# Shaping a minibinder for a truncated hemoglobin

Our target is the group 1 truncated hemoglobin from Marinicauda.

Target sequence: MTTIYDRYGGFAKLRKVISDFYERVLDDQRLSPFFEHIEMARLIDHQTKFIASITGGPASFTNSQLQRAHARLGITSGDFRAVVQLLEETFEDHGFESADIAQVMREVRQREGYIVSADVKSDA

Starting binder: SNEPLRYEFYFDLLIFYVSLVRNRPKNYEELIKEFFDAYKKMAGDDEEFKEELEKIEEFVFKNVKKLYQ

Predicted starting complex, target first:
């Protein structure tokens, strides 16, 4: 059984998706000023390696100690889902099949519990 | 080296920064310090990553403070 990583052209294809994702992030004028001081090629490479790890590419690591640090930051499910929805749309626009996108997004959404603050999870 | 830690950092940073932009918490300075201190602790002896973390932390403080004005 081949991985999503292998079926869609490996690192090079994922990097194109992640690069386009960040172009869409930068369209938000509230976000873009932060990124003008960031080395975007390096950021895109690191984000691509992260996504590669969850699509069956080269291995990466998860650190549970950081999960506890994230829990008190006030990050809401809405904050998480806004970013993840944009990433999902970018995969769609790059020709990934719906079933494969759903699999990638299930893995990404598993991080919601890792990142989102438990103490502030309530409906708006 | 802490290459896997660096991979997770940028995803988590994006989500955190979006939360700061959207929620504008009064204690944002404490939250920013908490986020970056956790990564600096986990970076251990990786001085290059620690320098990167300090630079990015400064950019986050500067941009959030400006945005909140």

Nothing here is measured in a lab: every structure and every effect is a computed prediction.

## The first helix and its neighbours

In the presence of our first binder substitutions, p.Phe11His/p.Arg22His, predicted binding appears greatly diminished. In the baseline, our best design so far, Phe11 nestles among target Phe50, Phe80, Val108, Arg111 and Ile115, while Arg22 forms a salt bridge with target Asp79. Polar histidine may suit that greasy pocket poorly, but the variant cannot be placed reliably, so we have no new contacts to inspect.

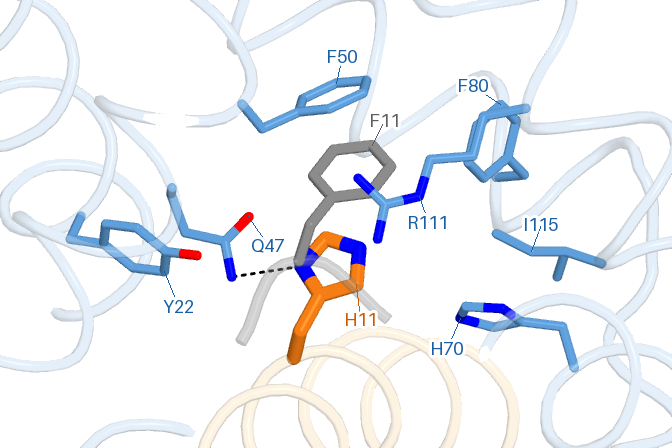
Here is p.Phe11His, with the old side chain gray, the new one orange, and target residues including Phe50, Phe80 and Ile115 blue. These views use one predicted model apiece and draw its polar contacts as dashes; the description keeps to bonds found in a majority of the models.

With p.Ile15Phe/p.Arg22Tyr in place, modelled engagement is far worse than the baseline's. Phe15 keeps target Phe80 and Val83 but loses Ile115, and Tyr22 gives up the salt bridge. The whole binder shifts, and Phe11 loses its backbone hydrogen bond to target Gln47. I suspect crowding at position 15, though either substitution could contribute.

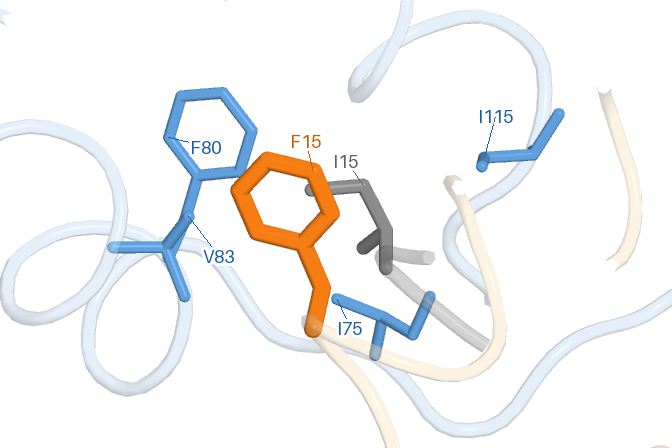
We see p.Ile15Phe among target Ile75, Phe80, Val83 and Ile115.

Next, p.Phe16Met/p.Met42Ile is likely a setback for predicted binding. Phe16 lies against target Leu73 and Ile75, whereas methionine reaches only Leu73. Ile42 retains target Leu66 and adds Asn63. Losing the broad aromatic face may be the cost, but we can't separate the two changes.

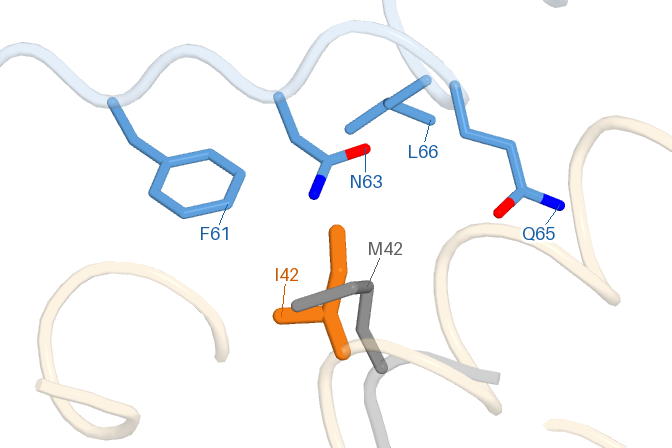
This is p.Met42Ile beside target Asn63, Gln65 and Leu66.

Against this target, the p.Glu8Arg variant is predicted to bind worse than the baseline. Glu8 rests on target Phe61; arginine instead meets target Phe50, Leu66 and Arg111. That brings two positive charges together, and binder Asp12 loses its salt bridge to the same Arg111. Repulsion is a plausible explanation.

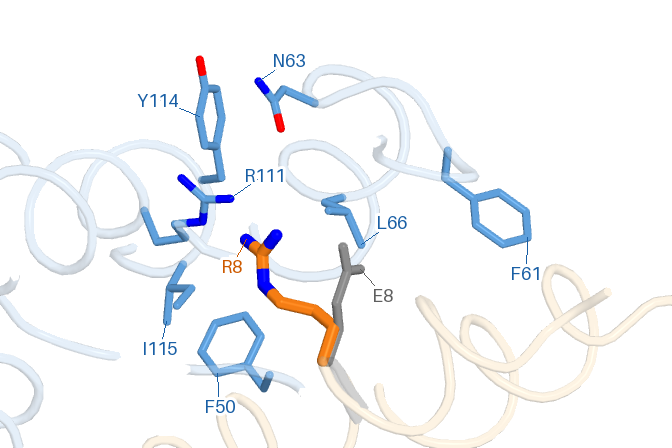
Target Phe50, Phe61, Leu66 and Arg111 surround p.Glu8Arg.

I'd call p.Tyr7Ile/p.Leu14Lys a heavy loser for predicted binding. Tyr7 normally covers target His46, Lys49 and Phe50, and Leu14 sits among target Phe21, Tyr22, Phe35 and Val83. No dependable arrangement emerges for this variant, so I can only infer that burying a charged lysine there is expensive.

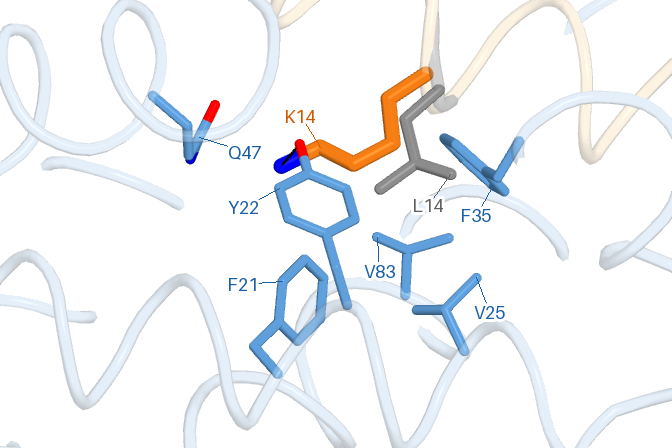
Here p.Leu14Lys appears with target Phe21, Tyr22, Phe35 and Val83.

Should p.Val21Tyr/p.Glu34Asp be made, recognition is expected to deteriorate. Valine touches target Arg30 and Leu31, but the bulkier tyrosine keeps only Arg30. Aspartate, one carbon shorter than glutamate, loses the salt bridge to target Arg72. Notice that keeping a charge doesn't guarantee keeping its reach.

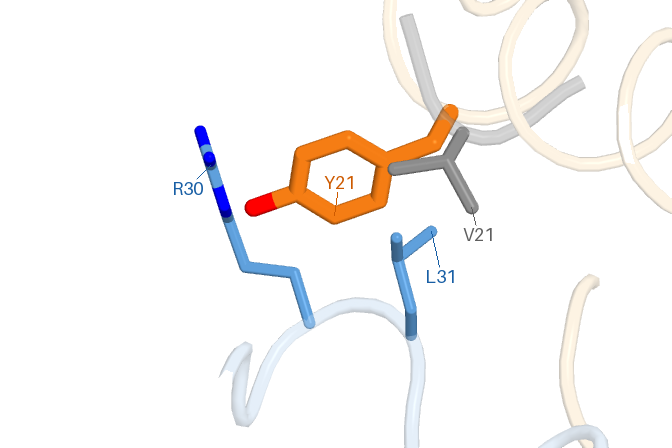
We see p.Val21Tyr next to target Arg30 and Leu31.

In the presence of p.Glu8Asn/p.Leu31Ile, computed binding appears diminished. Position 8 loses its charge and moves from target Phe61 to Leu66. On the second helix, Leu31 sits against target Leu73, which isoleucine merely grazes. Either change could be responsible.

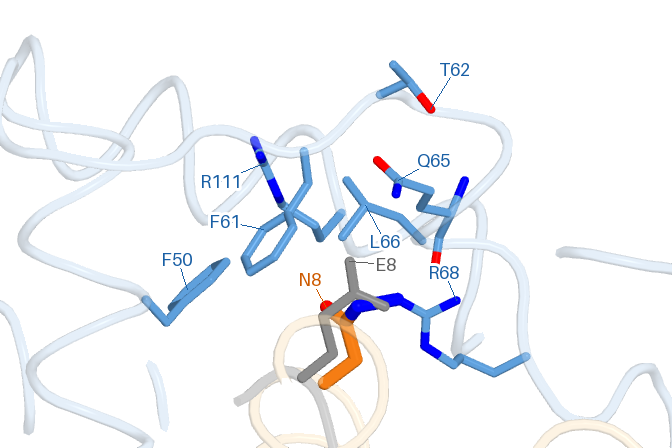
This is p.Glu8Asn near target Phe61, Leu66 and Arg111.

## The flanks and the hydrophobic centre

With p.Ala38Val/p.Glu52Met in place, the target is predicted to be engaged about as well as by the baseline. Valine settles onto target Leu66 and Ala69, which alanine hardly reaches, while methionine gives up a salt bridge to target Arg42. Perhaps gain and loss cancel. Neither substitution is kept.

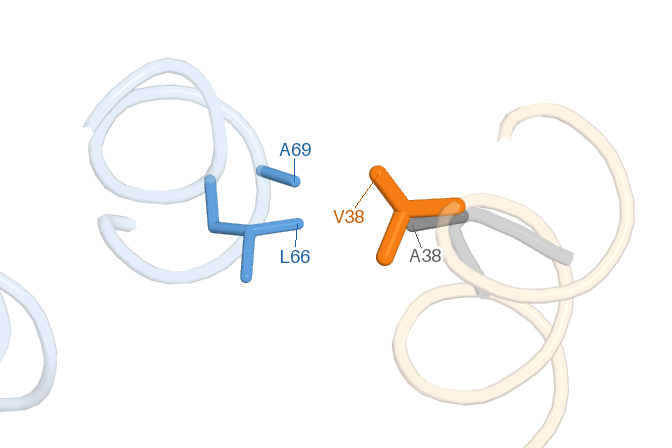
Target Leu66 and Ala69 are drawn beside p.Ala38Val.

Now p.Leu14Val is likely a setback for modelled binding. The shorter side chain still touches target Tyr22 and Phe35, but no longer Phe21 or Val83. Since this is a lone substitution, the lesson is cleaner: being hydrophobic seems insufficient without the length to fill the pocket.

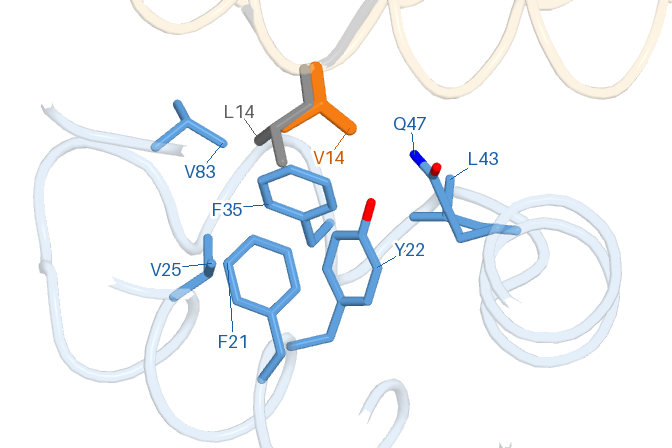
Here p.Leu14Val sits among target Phe21, Tyr22, Phe35 and Val83.

As for p.Leu31Ile alone, this variant is a worse predicted binder than the baseline. Contact with target Leu73 again fades. These side chains are isomers, so the position of the branch probably matters. That could also account for the earlier pairing, leaving the effect of Asn8 unresolved.

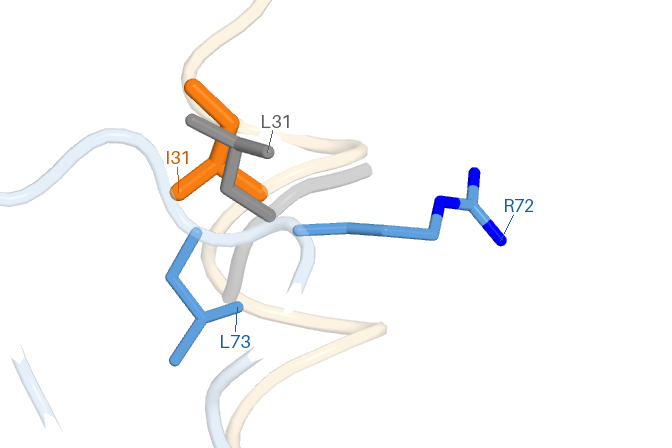
We see p.Leu31Ile with target Arg72 and Leu73.

I'd call p.Phe59His a winner for predicted binding. On the third helix, Phe59 leans on target Phe34 and His37. Histidine stays against His37 and adds a hydrogen bond to it, while binder Asn63 gains one to the backbone of target Pro33. A polar ring seems to suit this edge, and the variant becomes our baseline.

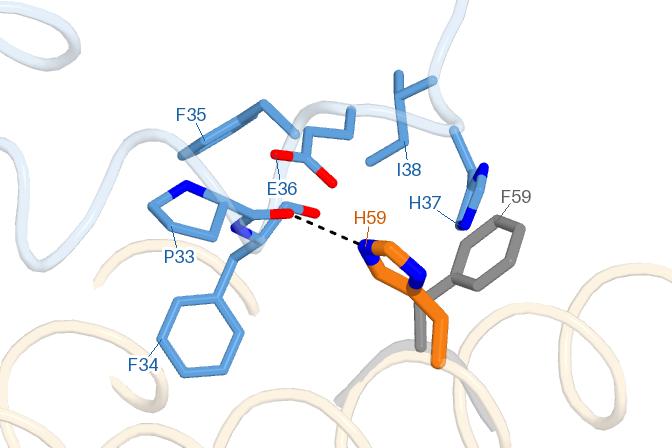
This is p.Phe59His beside target Pro33, Phe34 and His37.

Should p.Tyr39Phe be added, recognition is expected to continue essentially unaltered. Without its hydroxyl, the ring keeps target His70 but loses Leu66. Binder Asp12's salt bridge and Asn63's new hydrogen bond also disappear, at no evident net cost. The baseline keeps its tyrosine.

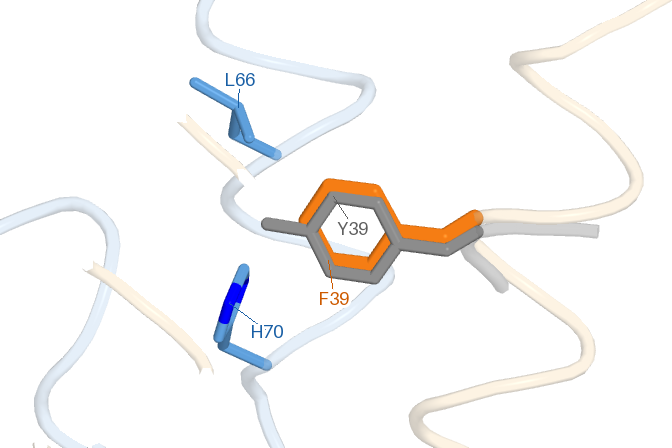
Target Leu66 and His70 accompany p.Tyr39Phe.

## Around target Phe50 and Asp79

In the presence of p.Phe11Met/p.Tyr17Glu, predicted binding appears largely unaffected. Of Phe11's partners, methionine retains only target Phe50, and Glu17 keeps target Phe34 while losing Phe35. The contacts don't explain why such losses are tolerated. We stay with the baseline.

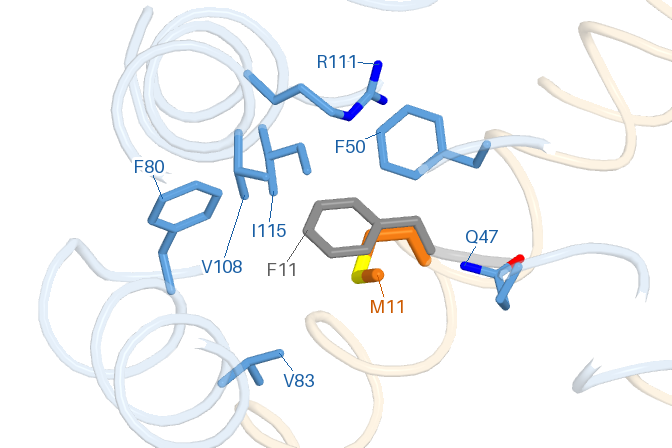
Here is p.Phe11Met with target Phe50, Phe80, Val108 and Ile115.

With p.Phe11Ile/p.Leu31Ile in place, modelled engagement is worse than the baseline's. Ile11, like methionine, keeps only target Phe50, and Ile31 again just brushes target Leu73. Because p.Leu31Ile has already cost us on its own, we can't pin this on position 11.

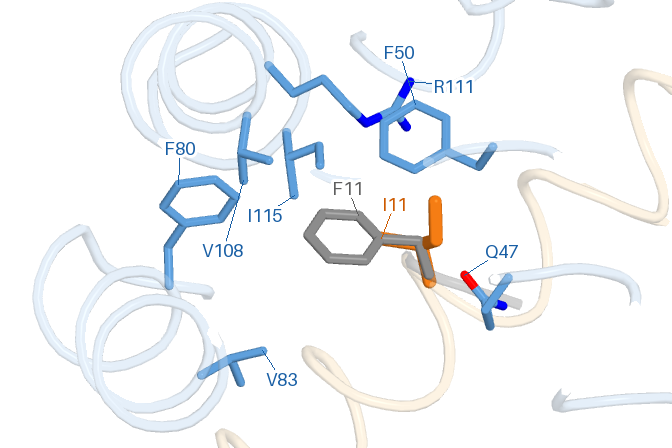
We see p.Phe11Ile with target Phe50, Phe80, Val108 and Ile115.

The pair p.Arg22Ser/p.Val64Ala is likely a wash for predicted binding, and isn't kept. Serine loses the salt bridge to target Asp79, while alanine still touches target Phe34, as valine does. So that bridge looks dispensable, which suggests that our first two variants suffer mainly from their changes at positions 11 and 15.

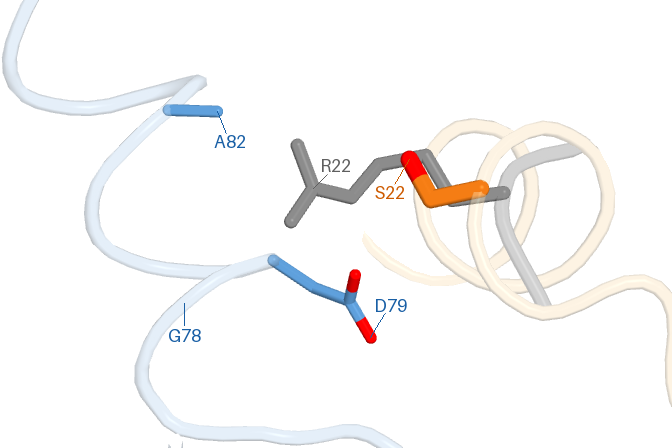
This is p.Arg22Ser near target Gly78, Asp79 and Ala82.

## Around target Phe34

Against our target, the p.Tyr39Phe/p.Asn63Thr variant is predicted to bind better than the baseline, and both substitutions carry forward. Phe39 again keeps target His70 alone. Thr63 forgoes the backbone hydrogen bond but stays against target Pro33 and Phe34, and binder Leu67 joins it on that ring. Since p.Tyr39Phe alone is neutral, threonine appears to make the difference, by itself or together with Phe39. Its methyl group may suit this nonpolar patch.

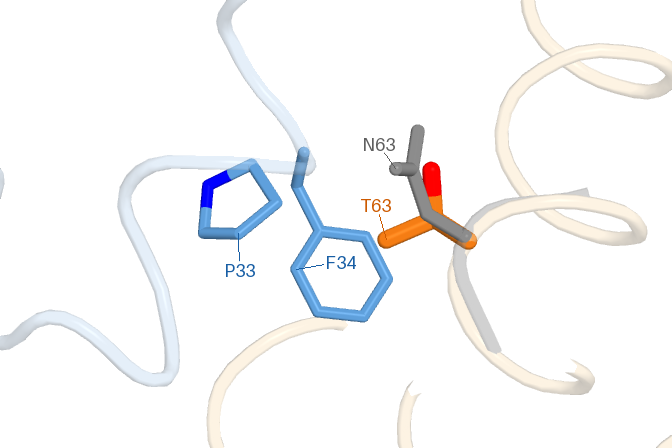
Target Pro33 and Phe34 are shown with p.Asn63Thr.

I'd call p.Tyr17Phe/p.Lys26Ser a winner for computed binding, and both are kept. Phe17 preserves tyrosine's contacts with target Phe34 and Phe35, and loop position 26 has no lasting contact before or after. Elsewhere, binder Leu20, Ile56 and His59 gain target Phe34, Ile38 and Glu36, respectively. Removing the hydroxyl may let this region settle closer, but neither substitution is tested alone.

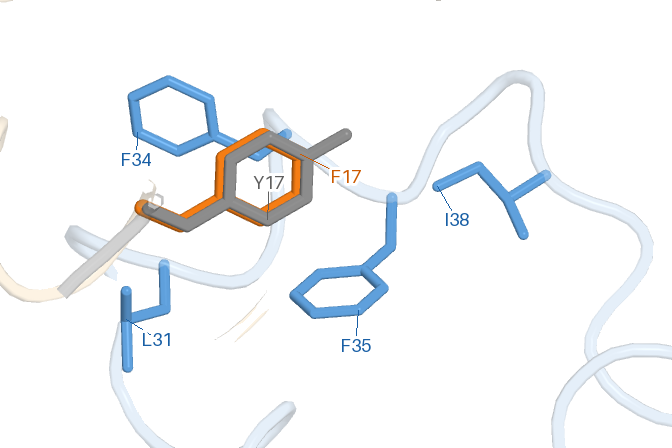
Here p.Tyr17Phe lies among target Leu31, Phe34, Phe35 and Ile38.

## The interface as a whole

Our best design is p.Tyr17Phe/p.Lys26Ser/p.Tyr39Phe/p.Phe59His/p.Asn63Thr. It is predicted to bind far better than the starting design, with a confidently modelled interface.

Final binder: SNEPLRYEFYFDLLIFFVSLVRNRPSNYEELIKEFFDAFKKMAGDDEEFKEELEKIEEHVFKTVKKLYQ

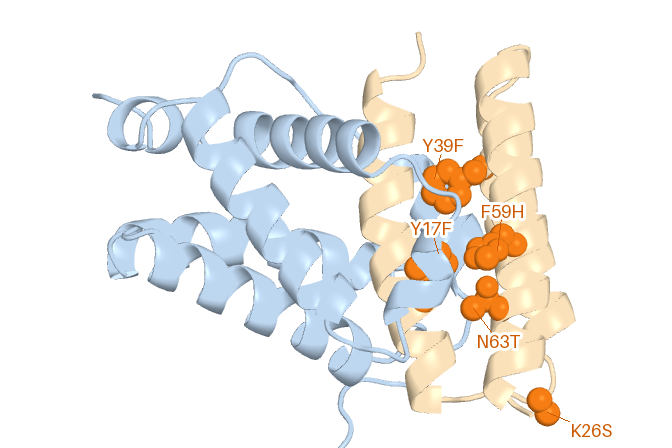
The whole complex has the target pale blue, the binder pale orange, and side chains that differ from the start as orange spheres.

So what does this target want? The predictions favor a first helix whose hydrophobic side chains, Tyr7, Tyr10, Phe11, Leu14 and Ile15, fill the centre of the site. Position 14 prefers leucine's reach, while position 11 can accept methionine, at least alongside Glu17. Binder Glu8 and Asp12 supply negative charge opposite target Arg111, and on the second helix, Leu31 fits target Leu73 better than its isomer does.

The predicted gains cluster along target Pro33 to Ile38, where the favored binder offers a hydrogen-bonding histidine at 59, threonine at 63 and, less certainly, phenylalanine at 17. The predictions argue against arginine at binder position 8, valine at 14 and isoleucine at 31. From paired substitutions only, they also caution against histidine at 11, a buried charge at 14 and a bulky ring at 15.